# Designing a minibinder against a bacterial NadR/Ttd14 AAA domain

The target was a bacterial NadR/Ttd14 AAA domain-containing protein.

Target sequence: MAGNLKVGVVGACGTGKSELVTRLKKRGIDAHHIAQEHSYTPHMWQIVTNPDILIYLKVSFNVSLERKNFNLTFDEFNEQLQRLRHAEAHADLIINTDSLTPDEVFEDVMTSLLEI

Starting binder, 93 residues: PSERIEKLQSRLEDAKEYFYFILENLDEIQDLPIVLIDVKRIFQDFMEFLKEIRAEVSEEDKEALRLLDEAEKEMIEIFQKTEKAILEEMAAQ

Predicted starting complex, target first:
Amino acid sequence: MAGNLKVGVVGACGTGKSELVTRLKKRGIDAHHIAQEHSYTPHMWQIVTNPDILIYLKVSFNVSLERKNFNLTFDEFNEQLQRLRHAEAHADLIINTDSLTPDEVFEDVMTSLLEI
Amino acid sequence: PSERIEKLQSRLEDAKEYFYFILENLDEIQDLPIVLIDVKRIFQDFMEFLKEIRAEVSEEDKEALRLLDEAEKEMIEIFQKTEKAILEEMAAQ
């Protein structure tokens, strides 16, 4: 499984994309974080990475702000969500991270990947 | 002005994250012209925001001016590197 499938991870700031990708890579999974939240091109994730499995990590504004300690406005957060709408609509797996640690996100993803 | 400079620095880090992501995946990109437009727009938006902040900063505020100069230099460097790499990849394909 891991050697045959490319896994892409997208999400707004504060969702832990890099933490998840690092953990998946340690398990031999071909995982890539995709900087879709910074792109003006809605389908950039397909153009650049074109993963076989797309994982979308969700976060609420307040949790994103707390995790990143950013000077982030609600409008800026919503711009990231707008940039992510195409990826969200095509995601194979959607995980709400608000109440989850990076380890819990990883375990949920691993469980879901075994079922694919 | 301090708060706006911090926001400029945050936008710089966001842009750098995206540009490095493009550079790391350059040989796999299926539509280089669209990505080039994306990179140029990010650069233009950043430079416009920097210009607005610079107009608000007193010429006597040397630390603010230094931070703006540093952010401008970093953005220009990563943009030029990224644009060049994309154009070279387009020519090779």

All structures and binding outcomes described here came from computational prediction rather than measurement.

## 1. Mutant E28G/D38E/I42Y

In the binder's first helix, Glu28 formed a salt bridge with target Lys6. In its second, Asp38 hydrogen-bonded to target Ser39 and the Tyr40 backbone, and Ile42 packed against target Tyr40.

Our model estimated that E28G/D38E/I42Y boosted binding, making this mutant the incumbent, the best design so far. Binder Gly28 gave up the salt bridge, but the longer Glu38 kept both hydrogen bonds and reached target Thr41 and Met44. Binder Tyr42 added a hydrogen bond to the target's His38 backbone. A fuller grip on this target loop probably helped, though no substitution could be credited alone.

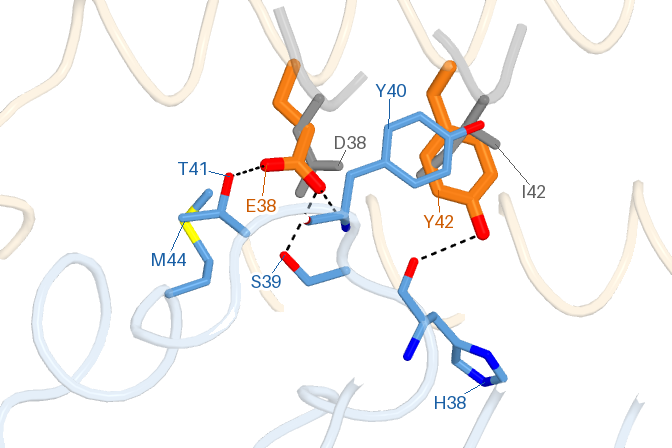
D38E and I42Y beside target His38 to Thr41 and Met44, with old side chains gray, new ones orange and target residues blue. Here and below, any dashes link polar atoms that lie close in one sampled model; the description keeps to bonds found in a majority of the models.

## 2. Mutant Y18I/F21L/I34G

Binder Tyr18 lay against target His38 and hydrogen-bonded to Ser39. Binder Phe21, also in the first helix, covered target Ile34, Ala35 and Val48, while the binder's own Ile34, in the second, grazed target Ile47.

After Y18I/F21L/I34G, the binder was predicted to bind far more loosely. Its Ile18 lost target Ser39, Leu21 lost target Ala35, and Gly34 made no lasting contact. Shrinking three side chains presumably left the interface underfilled.

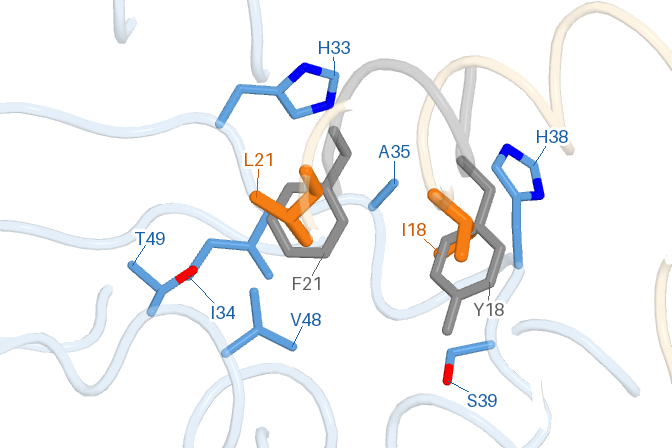
F21L and Y18I beside target Ile34, Ala35, His38, Ser39 and Val48.

## 3. Mutant D14H/F21M/R41Q

Binder Asp14 rested on target His38, Phe21 on the nonpolar patch of target Ile34, Ala35 and Val48, and Arg41 on target Tyr40.

Carrying D14H/F21M/R41Q, the binder was about unchanged in predicted binding, and the incumbent stayed. Each replacement kept its predecessor's partners. Methionine, long and hydrophobic, apparently could stand in for phenylalanine, and neither lost charge seemed essential.

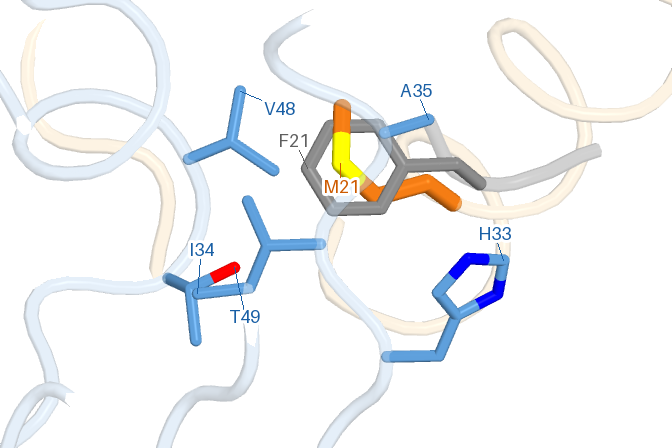
F21M beside target Ile34, Ala35 and Val48.

## 4. Mutant F21I/I29L/E38Q

Binder Phe21 and Ile29, the latter in the loop between the helices, both touched target Val48. Binder Glu38 hydrogen-bonded to target Ser39, Tyr40 and Thr41.

The F21I/I29L/E38Q variant was predicted to engage the target far less strongly than the incumbent. It found no reliable placement, so contacts could not explain the loss. Glutamine lacks glutamate's charge and may have accepted those hydrogen bonds less well.

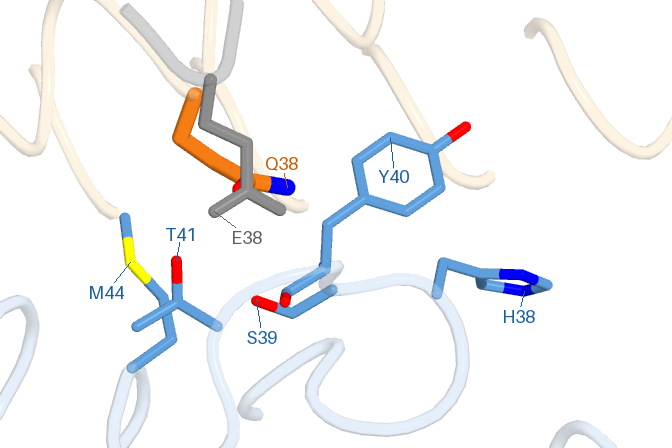
E38Q beside target Ser39, Tyr40, Thr41 and Met44.

## 5. Mutant F21H/I34Y

Binder Phe21 occupied the target's nonpolar patch, while binder Ile34 only brushed target Ile47.

Our model estimated that F21H/I34Y greatly diminished binding. Binder His21 still covered the patch and hydrogen-bonded to target Thr49, and binder Tyr34 hydrogen-bonded to target Thr41. However, binder Tyr18 lost its bond to target Ser39. Burying polar groups may have cost more than the new bonds repaid.

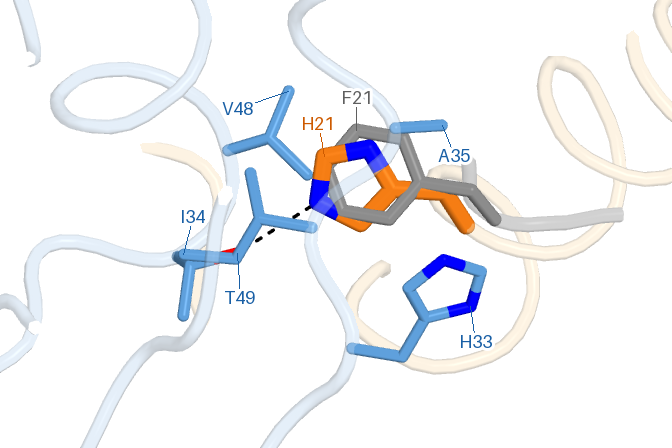
F21H beside target Ile34, Ala35, Val48 and Thr49.

## 6. Mutant G28V/Q30F/R41W

Binder Gly28 skimmed target Ile47 and Val48, the backbone of loop residue Gln30 hydrogen-bonded to that of target Ile47, and binder Arg41 lay on target Tyr40.

After G28V/Q30F/R41W, the binder was expected to bind much more loosely, and no trustworthy complex emerged. Added bulk may have crowded the interface or distorted the binder's loop, but no contacts were available to confirm this.

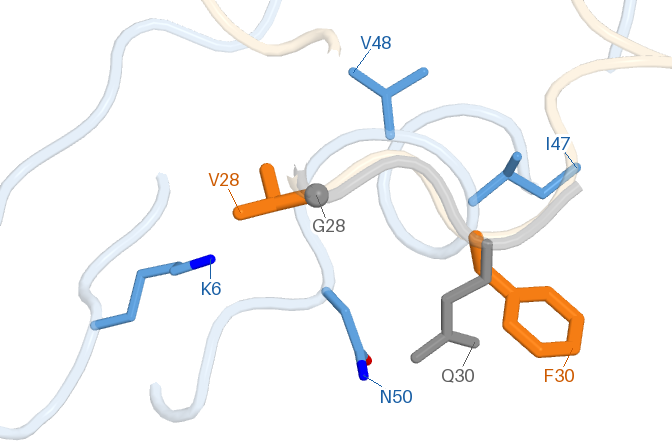
Q30F and G28V, laid onto the earlier design's pose, near target Lys6, Ile47, Val48 and Asn50.

## 7. Mutant K7N/D14S/F21E

Binder Lys7 paired with target Glu76 and hydrogen-bonded to the Asn71 backbone. Further along the helix, Asp14 touched target His38 and Phe21 covered the nonpolar patch.

Carrying K7N/D14S/F21E, the binder was impaired in predicted binding relative to the incumbent. Its Asn7 and Ser14 met target Phe70, and its Glu21 hydrogen-bonded to target Ala35 and Thr49, but binder Glu17 let go of target His38. A charge against target Ile34 and Val48 was plausibly costly.

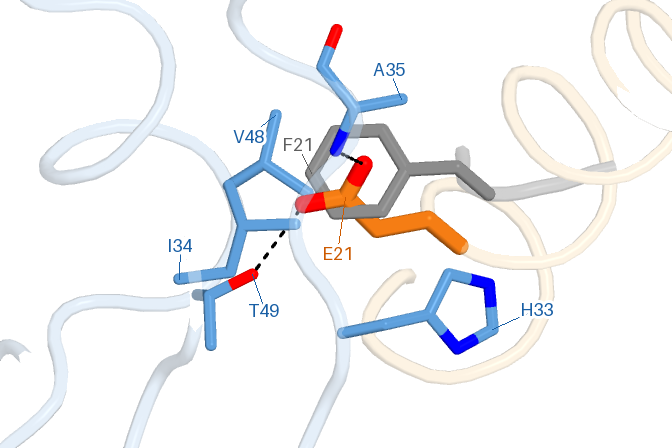
F21E beside target Ile34, Ala35, Val48 and Thr49.

## 8. Mutant Y18N/Q30M/E38M

Binder Tyr18 and Glu38 both hydrogen-bonded to target Ser39, while binder Gln30 held the target's Ile47 backbone.

The Y18N/Q30M/E38M variant was expected to engage the target far less strongly than the incumbent, and its placement was too uncertain to read. Asparagine has less reach than tyrosine and methionine lacks a carboxylate, so both bonds to target Ser39 may have gone.

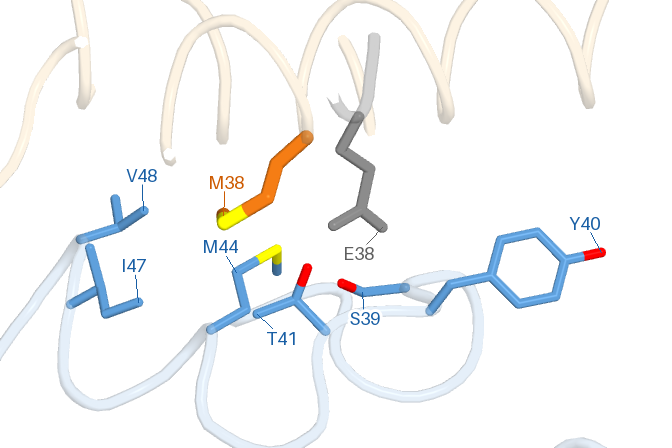
E38M beside target Ser39, Tyr40, Thr41 and Met44.

## 9. Mutant K7S/E38V

Binder Lys7 made the salt bridge to target Glu76, and binder Glu38 gripped the target loop from Ser39 to Thr41.

Our model estimated that K7S/E38V sharply diminished binding, again without a dependable complex. Valine's side chain cannot hydrogen-bond, and the milder loss in mutant 7, which also lacked Lys7, pointed toward binder position 38.

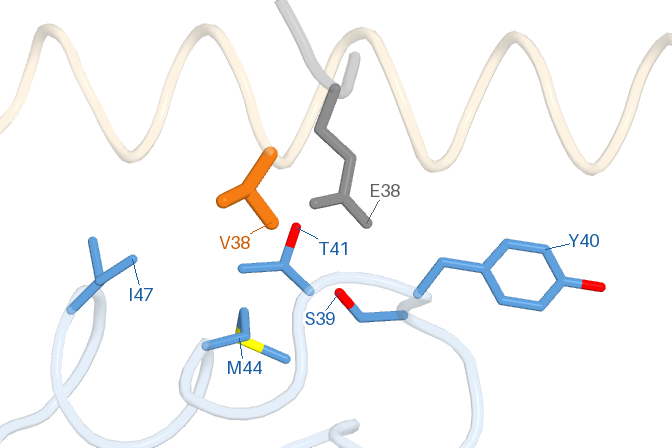
E38V beside target Ser39, Tyr40, Thr41 and Met44.

## 10. Mutant I29V/I34F

Binder Ile29 packed against target Val48, and binder Ile34 scarcely reached target Ile47.

After I29V/I34F, the binder was predicted to bind tighter, and this mutant became the incumbent. Binder Val29 kept its contact, Phe34 settled against target Thr41, Met44 and Ile47, and binder Asn25 gained a hydrogen bond to target His32. The ring probably filled a largely nonpolar space that isoleucine had left open. Tyrosine had reached toward it in mutant 5, but with a hydroxyl and alongside F21H.

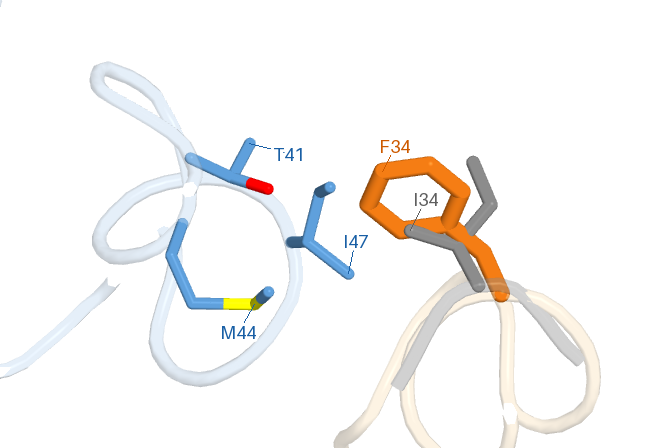
I34F beside target Thr41, Met44 and Ile47.

## 11. Mutant E6Q/F21S/I37A

Binder Glu6 grazed target Asn71, Phe21 covered the nonpolar patch, and Ile37 had no stable target partner.

Carrying E6Q/F21S/I37A, the binder was impaired in modelled binding relative to the new incumbent. Its Gln6 and Ala37 made no lasting contact. Its Ser21 hydrogen-bonded to the backbone of target His33 and Ala35 but left target Ile34 and Val48, suggesting that polar bonds could not replace the lost packing.

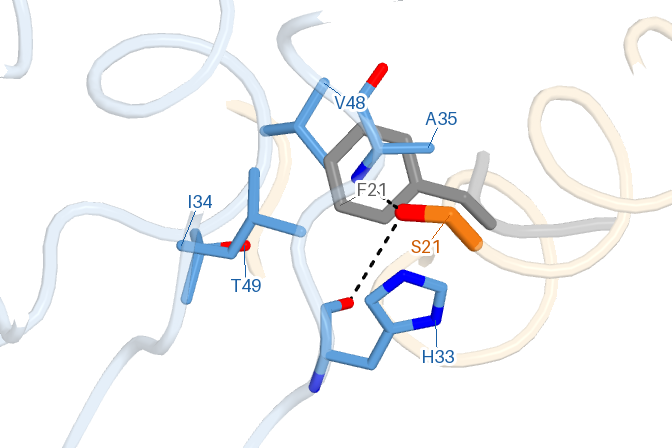
F21S beside target His33, Ile34, Ala35 and Val48.

## 12. Mutant K7V/E17F

Binder Lys7 paired with target Glu76. Binder Glu17 hydrogen-bonded to target His33 and His38, despite lying near the like-charged target Glu37.

The K7V/E17F variant was predicted to engage the target less strongly than the incumbent. Binder Val7 lost contact, and Phe17 packed against both target histidines and Ala35 without hydrogen bonds. The lost polar interactions apparently outweighed any relief of charge repulsion.

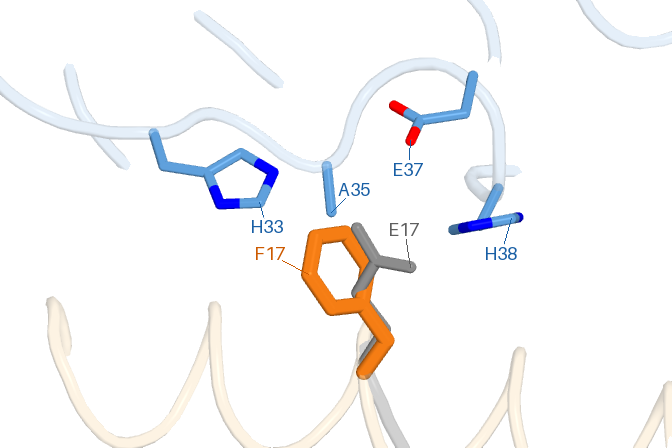
E17F beside target His33, Ala35, Glu37 and His38.

## 13. Mutant K7Y/Y18R/E38Q

Binder Lys7 bridged to target Glu76, while binder Tyr18 and Glu38 each hydrogen-bonded to target Ser39 and packed on Met44.

Our model estimated that K7Y/Y18R/E38Q greatly diminished binding, leaving no credible arrangement to inspect. Every mutant that replaced binder Glu38 had now behaved this way, which implicated its carboxylate, although other substitutions always came with the change.

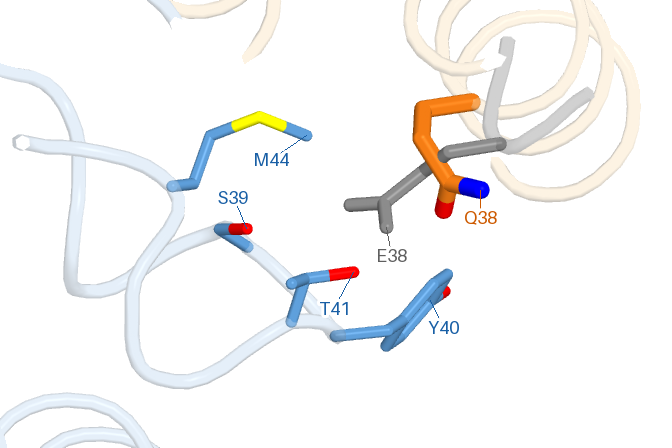
E38Q beside target Ser39, Tyr40, Thr41 and Met44.

## 14. Mutant A15G/F21S

Binder Ala15, in the first helix, made no steady target contact, whereas Phe21 sat on target Ile34, Ala35 and Val48.

After A15G/F21S, the binder was expected to bind far more loosely. Its Ser21 only skimmed target His33 and Ala35, and its Tyr42 lost the bond to target His38. Binder Gly15 stayed out of contact but may have compounded the lost packing by destabilizing the helix.

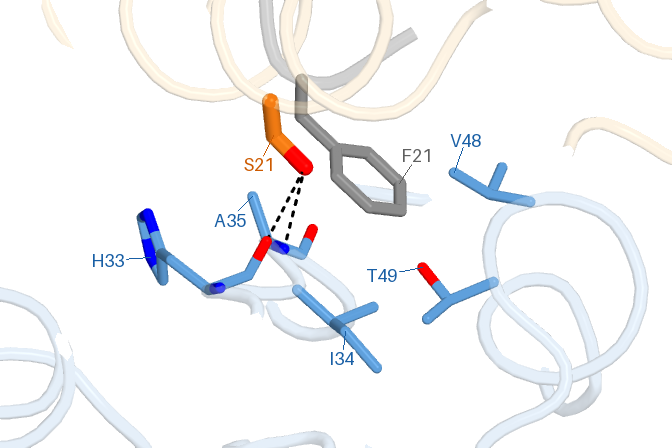
F21S near target His33, Ile34, Ala35 and Val48.

## 15. Mutant F21S/V29I

Binder Phe21 and Val29 shared target Val48, with Phe21 also covering target Ile34 and Ala35.

Carrying F21S/V29I, the binder was severely impaired in predicted binding. Its Ile29 still touched target Val48, but Ser21 again traded packing for bonds to the target backbone. Binder Tyr18 and Tyr42 lost their hydrogen bonds, hinting that Phe21 helped seat the wider interface.

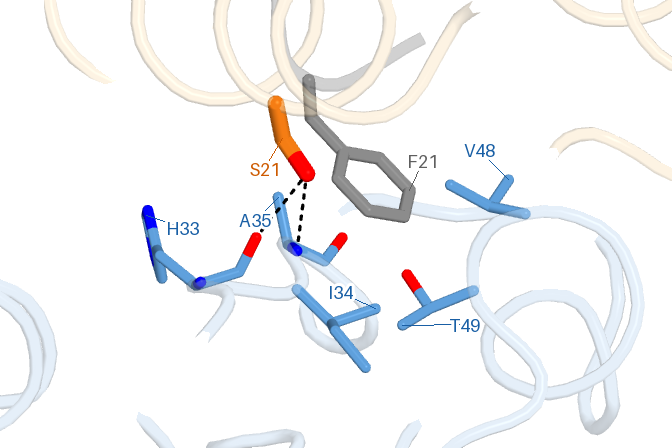
F21S beside target His33, Ile34, Ala35 and Val48.

## 16. Mutant R11K/V29I

Binder Arg11 had no consistent target partner, and Val29 rested on target Val48.

The R11K/V29I variant was computed to engage the target about as strongly as the incumbent, which stayed. Binder Lys11 remained out of contact and Ile29 kept target Val48, though binder Asn25 lost its bond to target His32. This tolerance suggested that F21S drove the loss in mutant 15, and I34F the gain in mutant 10.

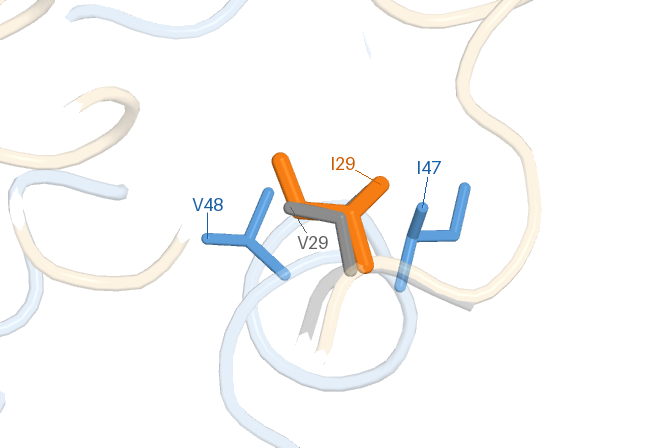
V29I beside target Ile47 and Val48.

## 17. Mutant V29N/Q30M/R41A

Binder Val29 touched target Val48, Gln30 held the target's Ile47 backbone and touched Asn50, and Arg41 lay along target Tyr40.

Our model estimated that V29N/Q30M/R41A greatly diminished binding. Binder Asn29 lost contact, Met30 packed on target Ile47 and Val48 without the backbone bond, and Ala41 hardly reached target Tyr40. The binder's loop had probably shifted, since a side-chain swap does not itself remove a backbone bond.

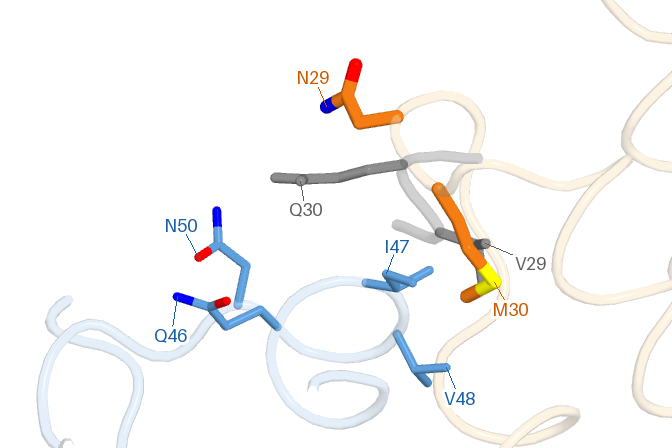
Q30M and V29N near target Ile47, Val48 and Asn50.

## 18. Mutant F21I/N25R/Y42H

Binder Phe21 covered the nonpolar patch, Asn25 hydrogen-bonded to target His32 and touched Val48, and Tyr42 met target Tyr40 and the His38 backbone.

After F21I/N25R/Y42H, the binder was predicted to bind far more loosely. Its His42 and Arg25 kept their predecessors' partners, but Arg25 approached the like-charged target Lys25. Binder Ile21 touched target His33 and Ala35 while missing Ile34 and Val48. Repulsion and poorer packing may both have contributed.

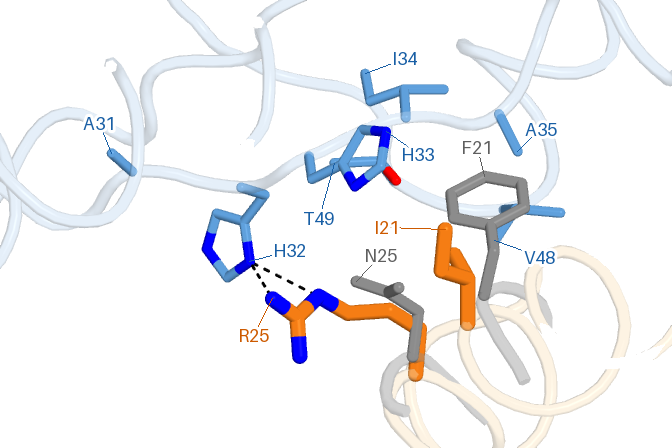
N25R and F21I near target His32, His33, Ile34, Ala35 and Val48.

## The final design and what the target favors

The best design was mutant 10, carrying E28G/I29V/I34F/D38E/I42Y. It had a confidently modelled interface and was predicted to bind far better than the starting binder.

Final sequence: PSERIEKLQSRLEDAKEYFYFILENLDGVQDLPFVLIEVKRYFQDFMEFLKEIRAEVSEEDKEALRLLDEAEKEMIEIFQKTEKAILEEMAAQ

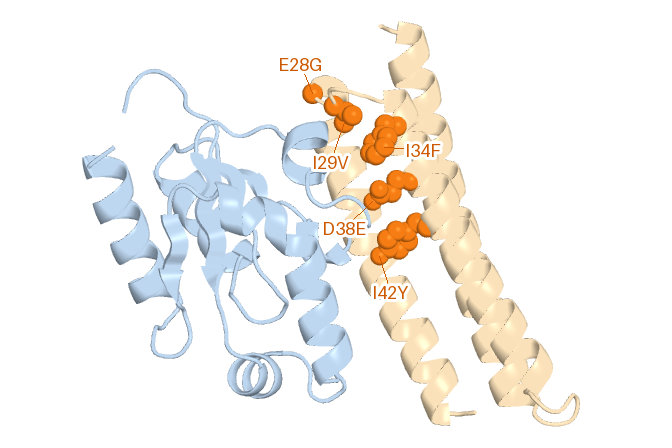
The final complex, with the target pale blue, the binder pale orange and side chains differing from the start as orange spheres.

The predictions favored hydrophobic side chains at three binder positions: phenylalanine or methionine at 21, spanning target Ile34, Ala35 and Val48; phenylalanine at 34, against target Thr41, Met44 and Ile47; and valine or isoleucine at 29, on target Val48.

They also favored a polar grip on the target loop from His38 to Thr41, supplied by binder Glu38, Tyr18 and Tyr42, with binder Glu17 bonded to target His33 and His38. The backbone bond from binder Gln30 to target Ile47 and the salt bridge from binder Lys7 to target Glu76 appeared worth keeping, while binder positions 11, 14 and 41 accepted lysine, histidine and glutamine, respectively.

Because substitutions always came in groups, individual effects remained inferences. Still, the predictions argued against shorter aliphatic or polar side chains at binder position 21, replacing binder Glu38 or Tyr18, disturbing the binder's connecting loop, and placing positive charge near target Lys25. New hydrogen bonds did not appear to make up for lost hydrophobic packing.